The target was the transcription factor Pcc1 from Geoglobus, or possibly a single domain of it. Its binding site combined a largely nonpolar helical surface with a neighbouring loop rich in charged residues.

Target sequence: MRAKIEISGKKDWLRILKEIFVEKPEDRRSRAKVYLTDEKFVIEIIADDLIALRASVNSYLRLIRACIGTLEVIENG

Starting design, a 76-residue minibinder: NAIVELLKSLAARIRRIMEEESPAEAERRLRELKEEYLRELEEAGRRNPRARENLREFGEEAREWFELAIENVRRR

In silico complex, binder last:
């Protein structure tokens, strides 16, 4: 099963996200490819089943939210 | 920024251990790093209260990264 997450935004922030996520340890039930294209940060996920796919997508979204929220605080502080 | 560097350092520190150590030693080092890294995140949150909740959430996911790395080492 497959999912794709695409994030558009500030180029500097997308570069930081790429650096954080490109080396995430592999999961036994899912794999991910992380890259920048044009002006988007992209995560492509392949998972064994829907349960693994949901878990992987949710994990990435929580991490992205935590990272972006942190960057917002740093920039506005 | 120190917080940004801390966030970027997680996967690289894990990968270095996985590449440079025997499986048994890598697992021990990963458990030690896990405790150290989570302490560093907590300290960063204390120094920057506005970021604390975001860093706590990052820390919850970082625990999972360590468990994944340990499982990968055990499969070798």
């Amino acid at each position: 099963m497959r999912a794709k997450i695409e994030i558009s935004g500030k180029k500097d922030w997308l570069r930081i996200l790429k650096e954080i996520f490109v080396e995430k340890p592999e999961d036994r039930r899912s794999r991910a490819k992380v890259y920048l294209t044009d002006e988007k940060f992209v995560i492509e996920i392949i998972a064994d089943d829907l349960i693994a796919l949901r878990a992987s997508v949710n994990s990435y979204l929580r991490l992205i939210r935590a990272c972006i929220g942190t960057l917002e605080v740093i920039e506005n502080g | 920024n120190a917080i940004v560097e801390l966030l970027k350092s997680l996967a690289a520190r894990i990968r270095r251990i996985m590449e440079e150590e025997s499986p048994a030693e890598a697992e021990r080092r990963l458990r030690e790093l896990k405790e150290e890294y989570l302490r560093e995140l907590e300290e960063a949150g204390r120094r920057n209260p506005r970021a604390r909740e975001n860093l706590r959430e990052f820390g919850e996911e970082a625990r999972e990264w360590f468990e994944l790395a340990i499982e990968n080492v055990r499969r070798r």

The binder met this site mainly through helices 1 and 3. At the centre, binder L7, F58 and W65 together covered target I20, F21, L63 and C67. Around them, binder K8, R15, E57 and E61 formed salt bridges with target E19, E23, R65 and R62, respectively.

All structures and outcomes here were predicted by computation, and none was measured. Each trial changed the best binder so far, called the incumbent, and was judged against it. Changes were carried forward only when the variant became the new incumbent.

In trial 1, the model suggested that E71→D did not affect recognition of the target. The glutamate, on helix 3, had no steady partner, and the shorter aspartate only grazed target R28. The charge was preserved, and little contact was at stake.

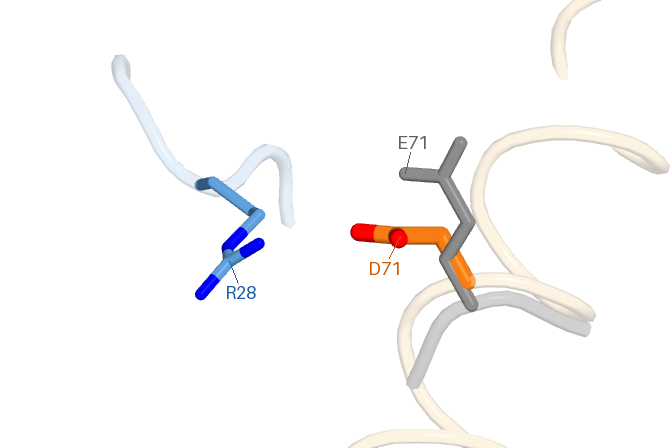
E71→D near target R28, with the old side chain gray, the new one orange and target residues blue. Here and below, any dashes link polar atoms that lie close in one sampled model; the text follows the consensus of the predictions, so the two can differ.

Once A11→N and R75→Q were introduced in trial 2, predicted binding became neither tighter nor weaker. On helix 1, alanine had rested against target E23, whereas asparagine brushed I20, V22 and E23. Binder position 75, on helix 3, remained at the fringe of target R28. Neither amide found a firm partner.

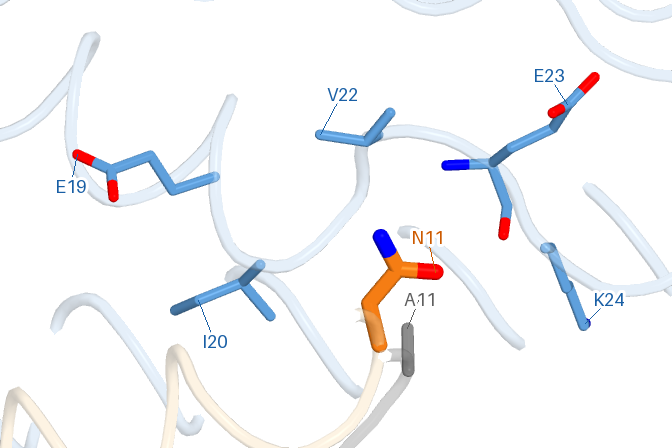
A11→N beside target I20, V22 and E23.

Computed against the incumbent, N54→Y in trial 3 was positive for binding. The asparagine on helix 3 had lain over target A66, G69 and T70; tyrosine kept these contacts and reached V73. Its broad ring probably suited the shallow surface left by the target's small alanine and glycine. Binder A51 also met target V73, and binder E71 formed a salt bridge with target R28. This variant became the incumbent.

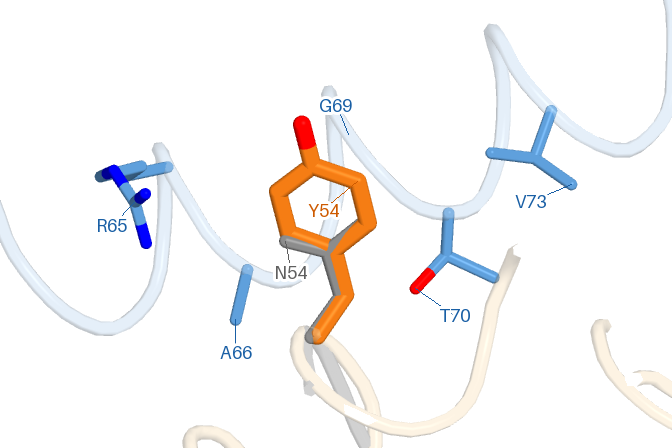
N54→Y with target A66, G69, T70 and V73.

In trial 4, predicted binding strength for the variant with R15→Q and W65→R seemed lower than for the incumbent. Binder position 15, on helix 1, lost its salt bridge to target E23. On helix 3, tryptophan had spanned target I20, F21, K24, P25 and L63; arginine instead lay along V22 and K24, hydrogen bonding to S59 and the V22 backbone. Polar bonds may have been a poor exchange for nonpolar burial, although this trial alone could not separate the changes.

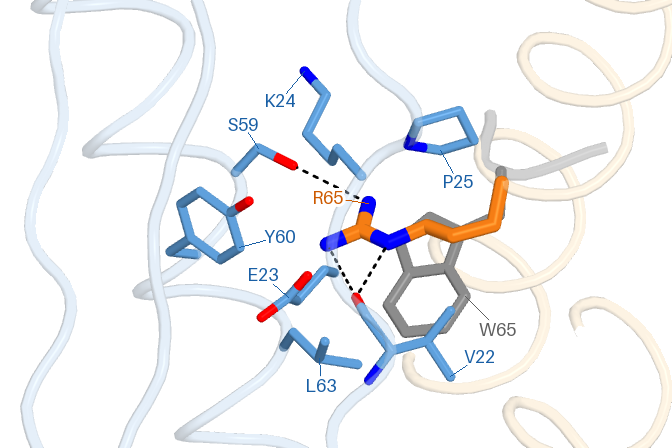
W65→R among target V22, K24, P25, S59 and L63.

For trial 5, the model suggested that Y54→W with F58→R severely hindered recognition. Binder Y54 had covered the patch around target G69, and F58 had nestled among target I20, L63 and C67. The variant could not be placed reliably, so its contacts were unknown. Forcing a charge into that nonpolar centre was a plausible cause, but the bulkier tryptophan may also have mattered.

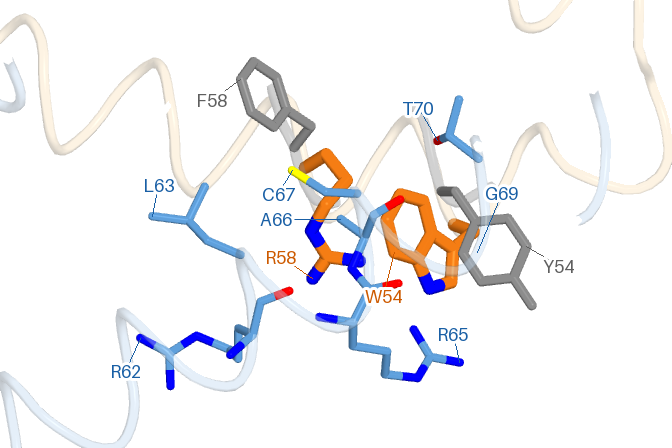
Y54→W and F58→R laid onto the earlier design's pose, near target L63, C67, G69 and T70.

With A51→S and L55→D introduced in trial 6, the design became a far weaker predicted binder. Both helix 3 positions kept their contacts, 51 against target V73 and 55 faintly with T70. Elsewhere, binder I3, L7 and F58 lost hold of target I74, T70 and I20, respectively. Perhaps the more polar side chains disturbed the packing between the binder's own helices.

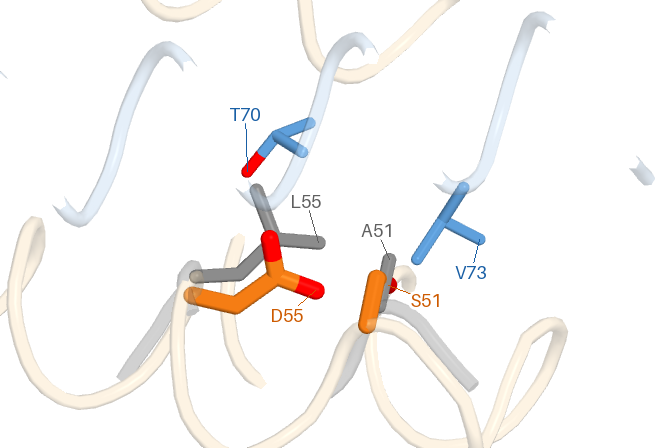
A51→S and L55→D beside target T70 and V73.

Trial 7 set R15→Q alone against the incumbent, and the computed outcome was flat for binding. Glutamine gave up the salt bridge but still leaned on target E23. That charge pair thus appeared dispensable, which pointed to W65→R as the likely source of the loss in trial 4.

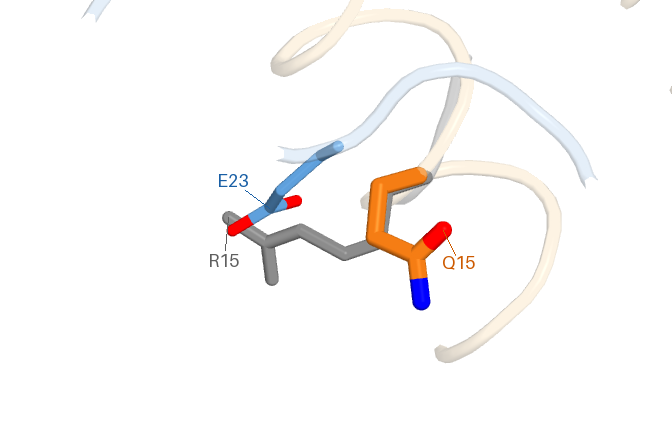
R15→Q next to target E23.

Modelled binding strength for trial 8, R50→V with W65→F, seemed lower than for the incumbent. Valine on helix 3 touched target V73, as arginine had. Phenylalanine retained target K24, P25 and L63 but no longer reached I20 or F21, and binder A51 and Y54 lost target V73 and A66, respectively. The smaller ring may have underfilled the site, though its effect was not isolated.

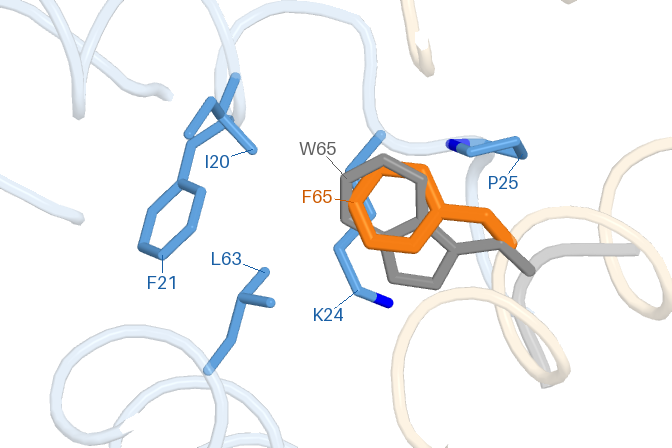
W65→F with target I20, F21, K24, P25 and L63.

In trial 9, the model suggested that K8→P and A11→P greatly hindered recognition. Lysine had contacted target I16 and formed a salt bridge with E19, while its replacement met only I20. Binder P11 kept alanine's contact with target E23 and added I20. Proline lacks the backbone hydrogen that a helix needs for bonding, so distortion of helix 1 probably compounded the lost bridge.

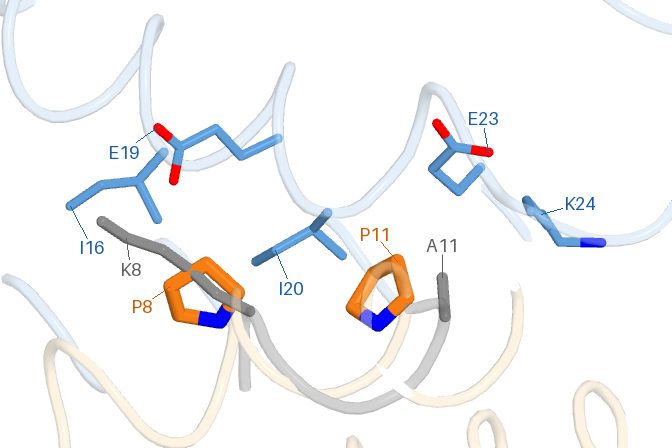
K8→P and A11→P near target I16, E19, I20 and E23.

Once Y54→P and E61→A were introduced in trial 10, predicted binding became weaker. Proline retained target G69 and T70 but surrendered A66 and V73. Alanine, also on helix 3, kept target L63 while losing the hydrogen bond to S59 and the salt bridge to R62. Either loss could have mattered, and a new bridge from binder E64 to target R62 apparently did not compensate.

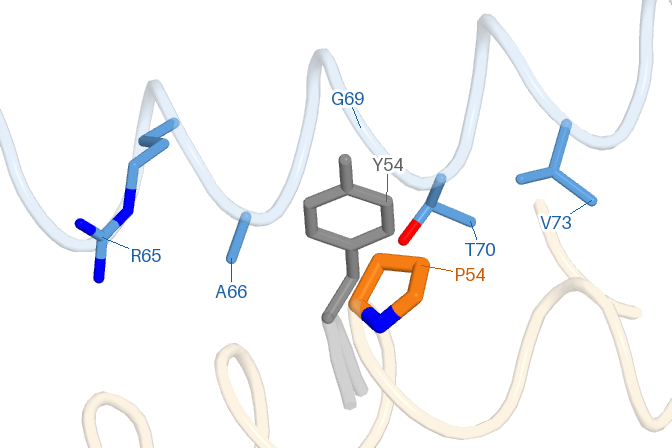
Y54→P opposite target A66, G69, T70 and V73.

Computed against the incumbent, R15→Q with L68→N in trial 11 was positive for binding. Glutamine lay against target E23 and replaced the salt bridge with a hydrogen bond to its backbone. On helix 3, leucine had touched target D27, whereas asparagine met E26 too; binder I14 also settled against target P25. Since R15→Q alone had been neutral, L68→N seemed responsible, by itself or in combination, perhaps because an amide suited the acidic loop better. Both changes entered the incumbent.

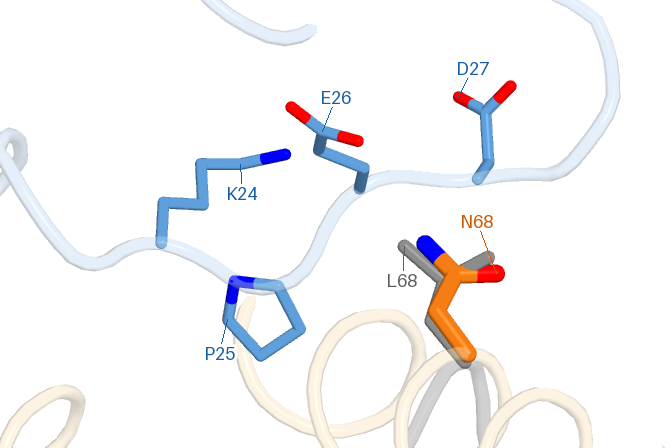
L68→N along target K24, P25, E26 and D27.

In trial 12, predicted binding strength for L55→Q with F58→W seemed far lower than for the incumbent. Glutamine lost leucine's faint contact with target T70, while tryptophan kept phenylalanine's partners, target I20, L63 and C67. Binder I3, V4 and A11, however, parted from target I74, I16 and E23. An oversized ring, the loss of a supporting leucine, or both may have displaced helix 1.

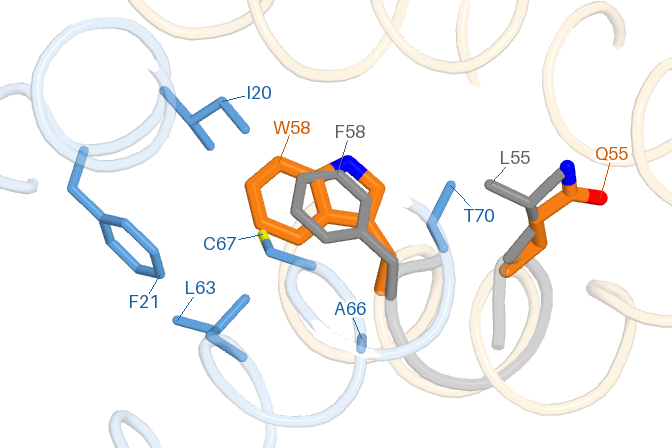
F58→W and L55→Q with target I20, L63, C67 and T70.

The model suggested that A12→P and Q15→Y, in trial 13, hindered recognition. Proline lost alanine's slight contact with target E23. Tyrosine kept the hydrogen bond to that residue's backbone but leaned on P25 instead, while binder V4, A11 and I14 lost contacts. A proline within helix 1 was again suspect, although crowding by tyrosine could not be excluded.

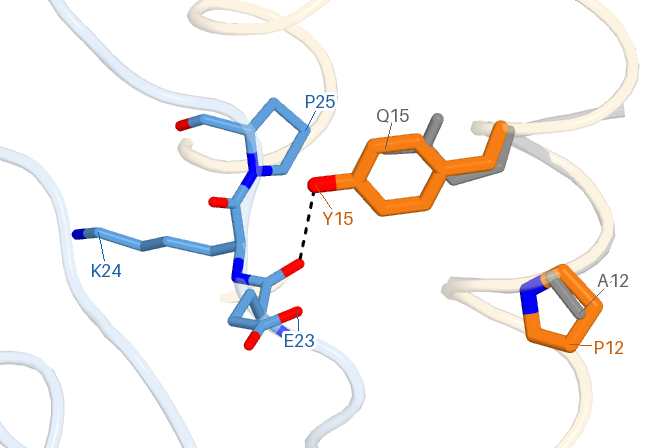
Q15→Y and A12→P near target E23, K24 and P25.

Once A12→S was introduced in trial 14, the design was predicted to bind neither more tightly nor more weakly. Serine skimmed target E23 just as alanine had, suggesting that this edge position had room for a hydroxyl but little use for it.

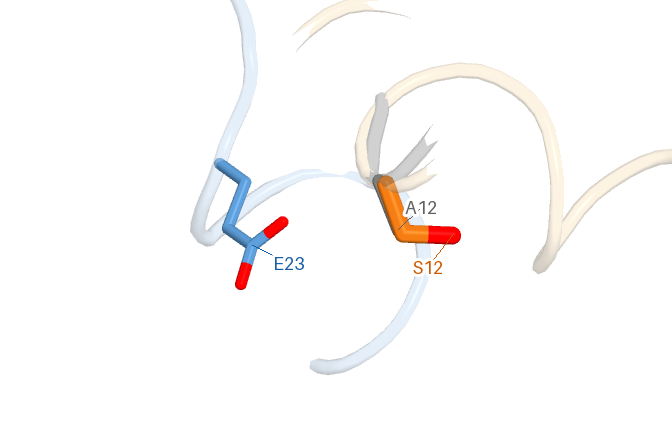
A12→S beside target E23.

Trial 15 compared R50→F and A69→L with the incumbent, and the computed outcome was strongly negative for binding. These helix 3 positions still met target V73 and P25, respectively, but binder A11, W65 and N68 lost target E23, I20 and E26. Leucine might have pushed against the target loop, though the contacts did not settle the cause.

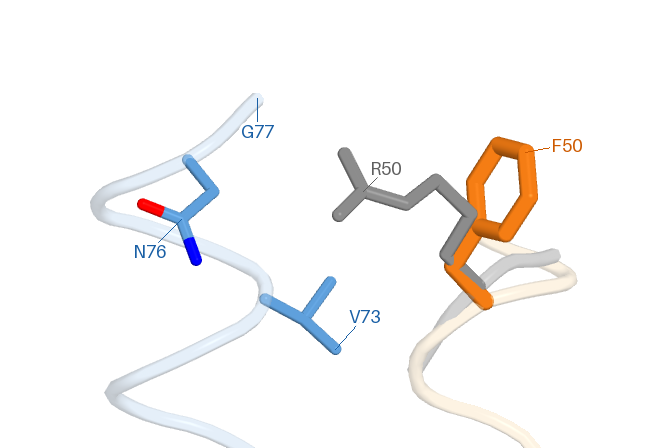
R50→F near target V73, N76 and G77.

In trial 16, predicted binding strength for A11→G with E71→D seemed higher than for the incumbent. Glycine barely reached target E23, where alanine had rested, and the backbone of binder A12 gained a hydrogen bond to that residue. Binder position 71 lost its glancing contact with target R28, and binder N68 left target E26. Removing the methyl group may have let the loop approach helix 1. The neutral result for E71→D in trial 1 supported this reading, albeit on an earlier design. The variant became the incumbent.

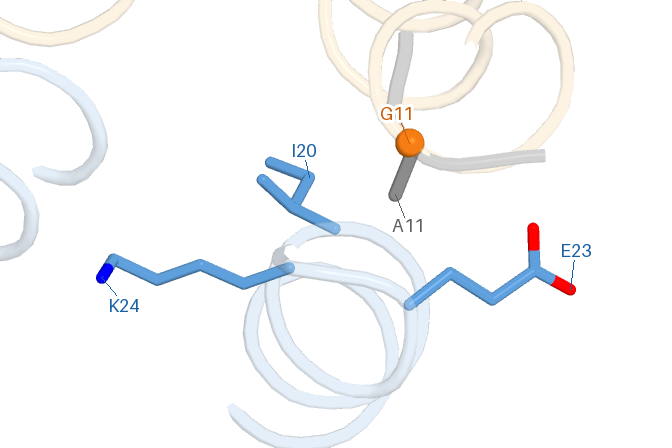
A11→G with target I20, E23 and K24.

For trial 17, the model suggested that R50→P and E61→H sharply hindered recognition. Proline still touched target V73, and histidine kept glutamate's contacts with target S59, R62 and L63. Farther away, binder A12 and Q15 lost their hydrogen bonds to target E23. The local contacts explained little; strain in helix 3 and removal of a negative charge beside target R62 were both possible causes.

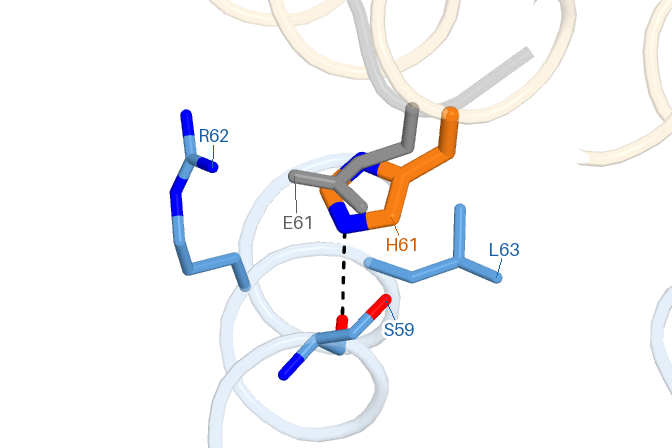
E61→H among target S59, R62 and L63.

Once I14→F was introduced in trial 18, the design became a much weaker predicted binder. Isoleucine on helix 1 had scarcely reached target P25, and phenylalanine pressed against it. Yet binder Q15 lost its hydrogen bond to the target E23 backbone, and binder A51 left target V73. The ring probably gained local contact at the expense of the overall fit.

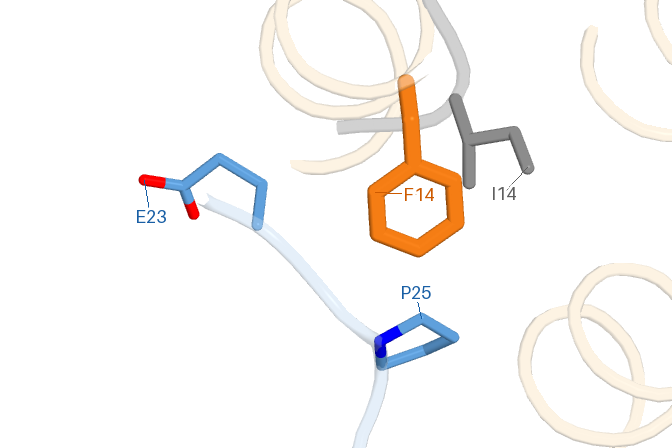
I14→F beside target E23 and P25.

In trial 19, computed binding strength for A12→I with E57→S seemed level with the incumbent. Binder position 12 exchanged its backbone hydrogen bond to target E23 for a light touch. On helix 3, serine gave up the salt bridge to target R65 and only brushed R62 and A66. Neither bond appeared essential, which cautioned against explaining trial 16 by one hydrogen bond.

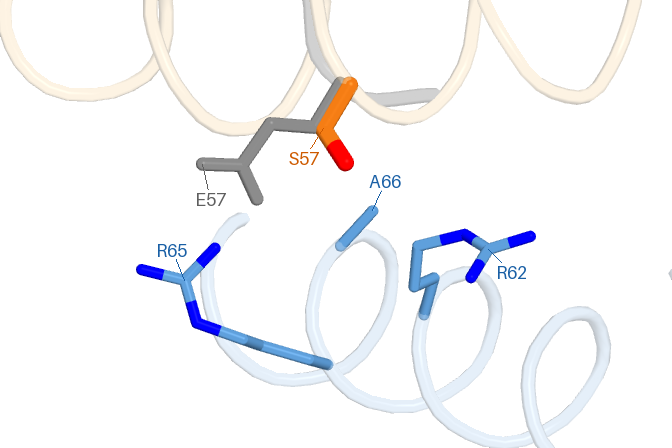
E57→S near target R62, R65 and A66.

The best design overall was the incumbent from trial 16. It carried A11→G, R15→Q, N54→Y, L68→N and E71→D, and it was predicted to bind far better than the start, through a confidently modelled interface.

Final sequence: NAIVELLKSLGARIQRIMEEESPAEAERRLRELKEEYLRELEEAGRRNPRAREYLREFGEEAREWFENAIDNVRRR

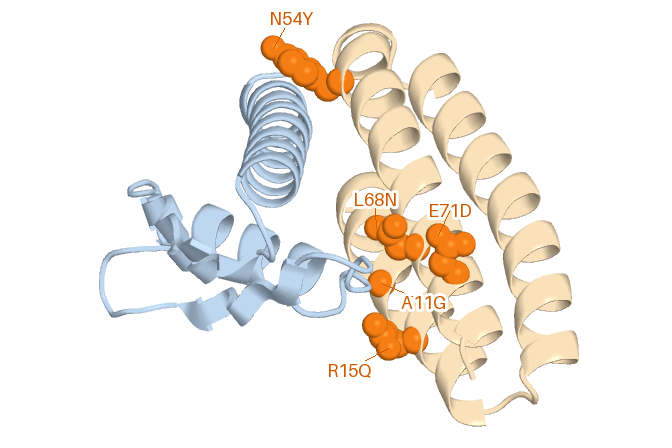
The final complex, with the target pale blue, the binder pale orange and side chains that differ from the start as orange spheres.

Against this target, the predictions favored a closely fitted aromatic face on binder helix 3: Y54 over target A66, G69, T70 and V73, F58 against target I20, L63 and C67, and W65 reaching from target I20 and F21 to P25. Only the tyrosine's benefit was shown by a single change, but every variant that replaced one of these rings fared worse. Nonpolar I3, V4 and L7 on binder helix 1 extended the contact, and the best design retained K8 opposite target E19 and E61 beside target S59 and R62.

Along the target's charged loop, the predictions favored small or neutral polar binder residues, in the combination G11, Q15 and N68, while the salt bridges from binder positions 15 and 57 seemed expendable. They disfavored an aromatic ring at binder position 14. On the less certain evidence of paired changes, they also argued against prolines in the contacting helices, polar replacements for L55, arginine in the aromatic face, and extra bulk at binder positions 58 and 69.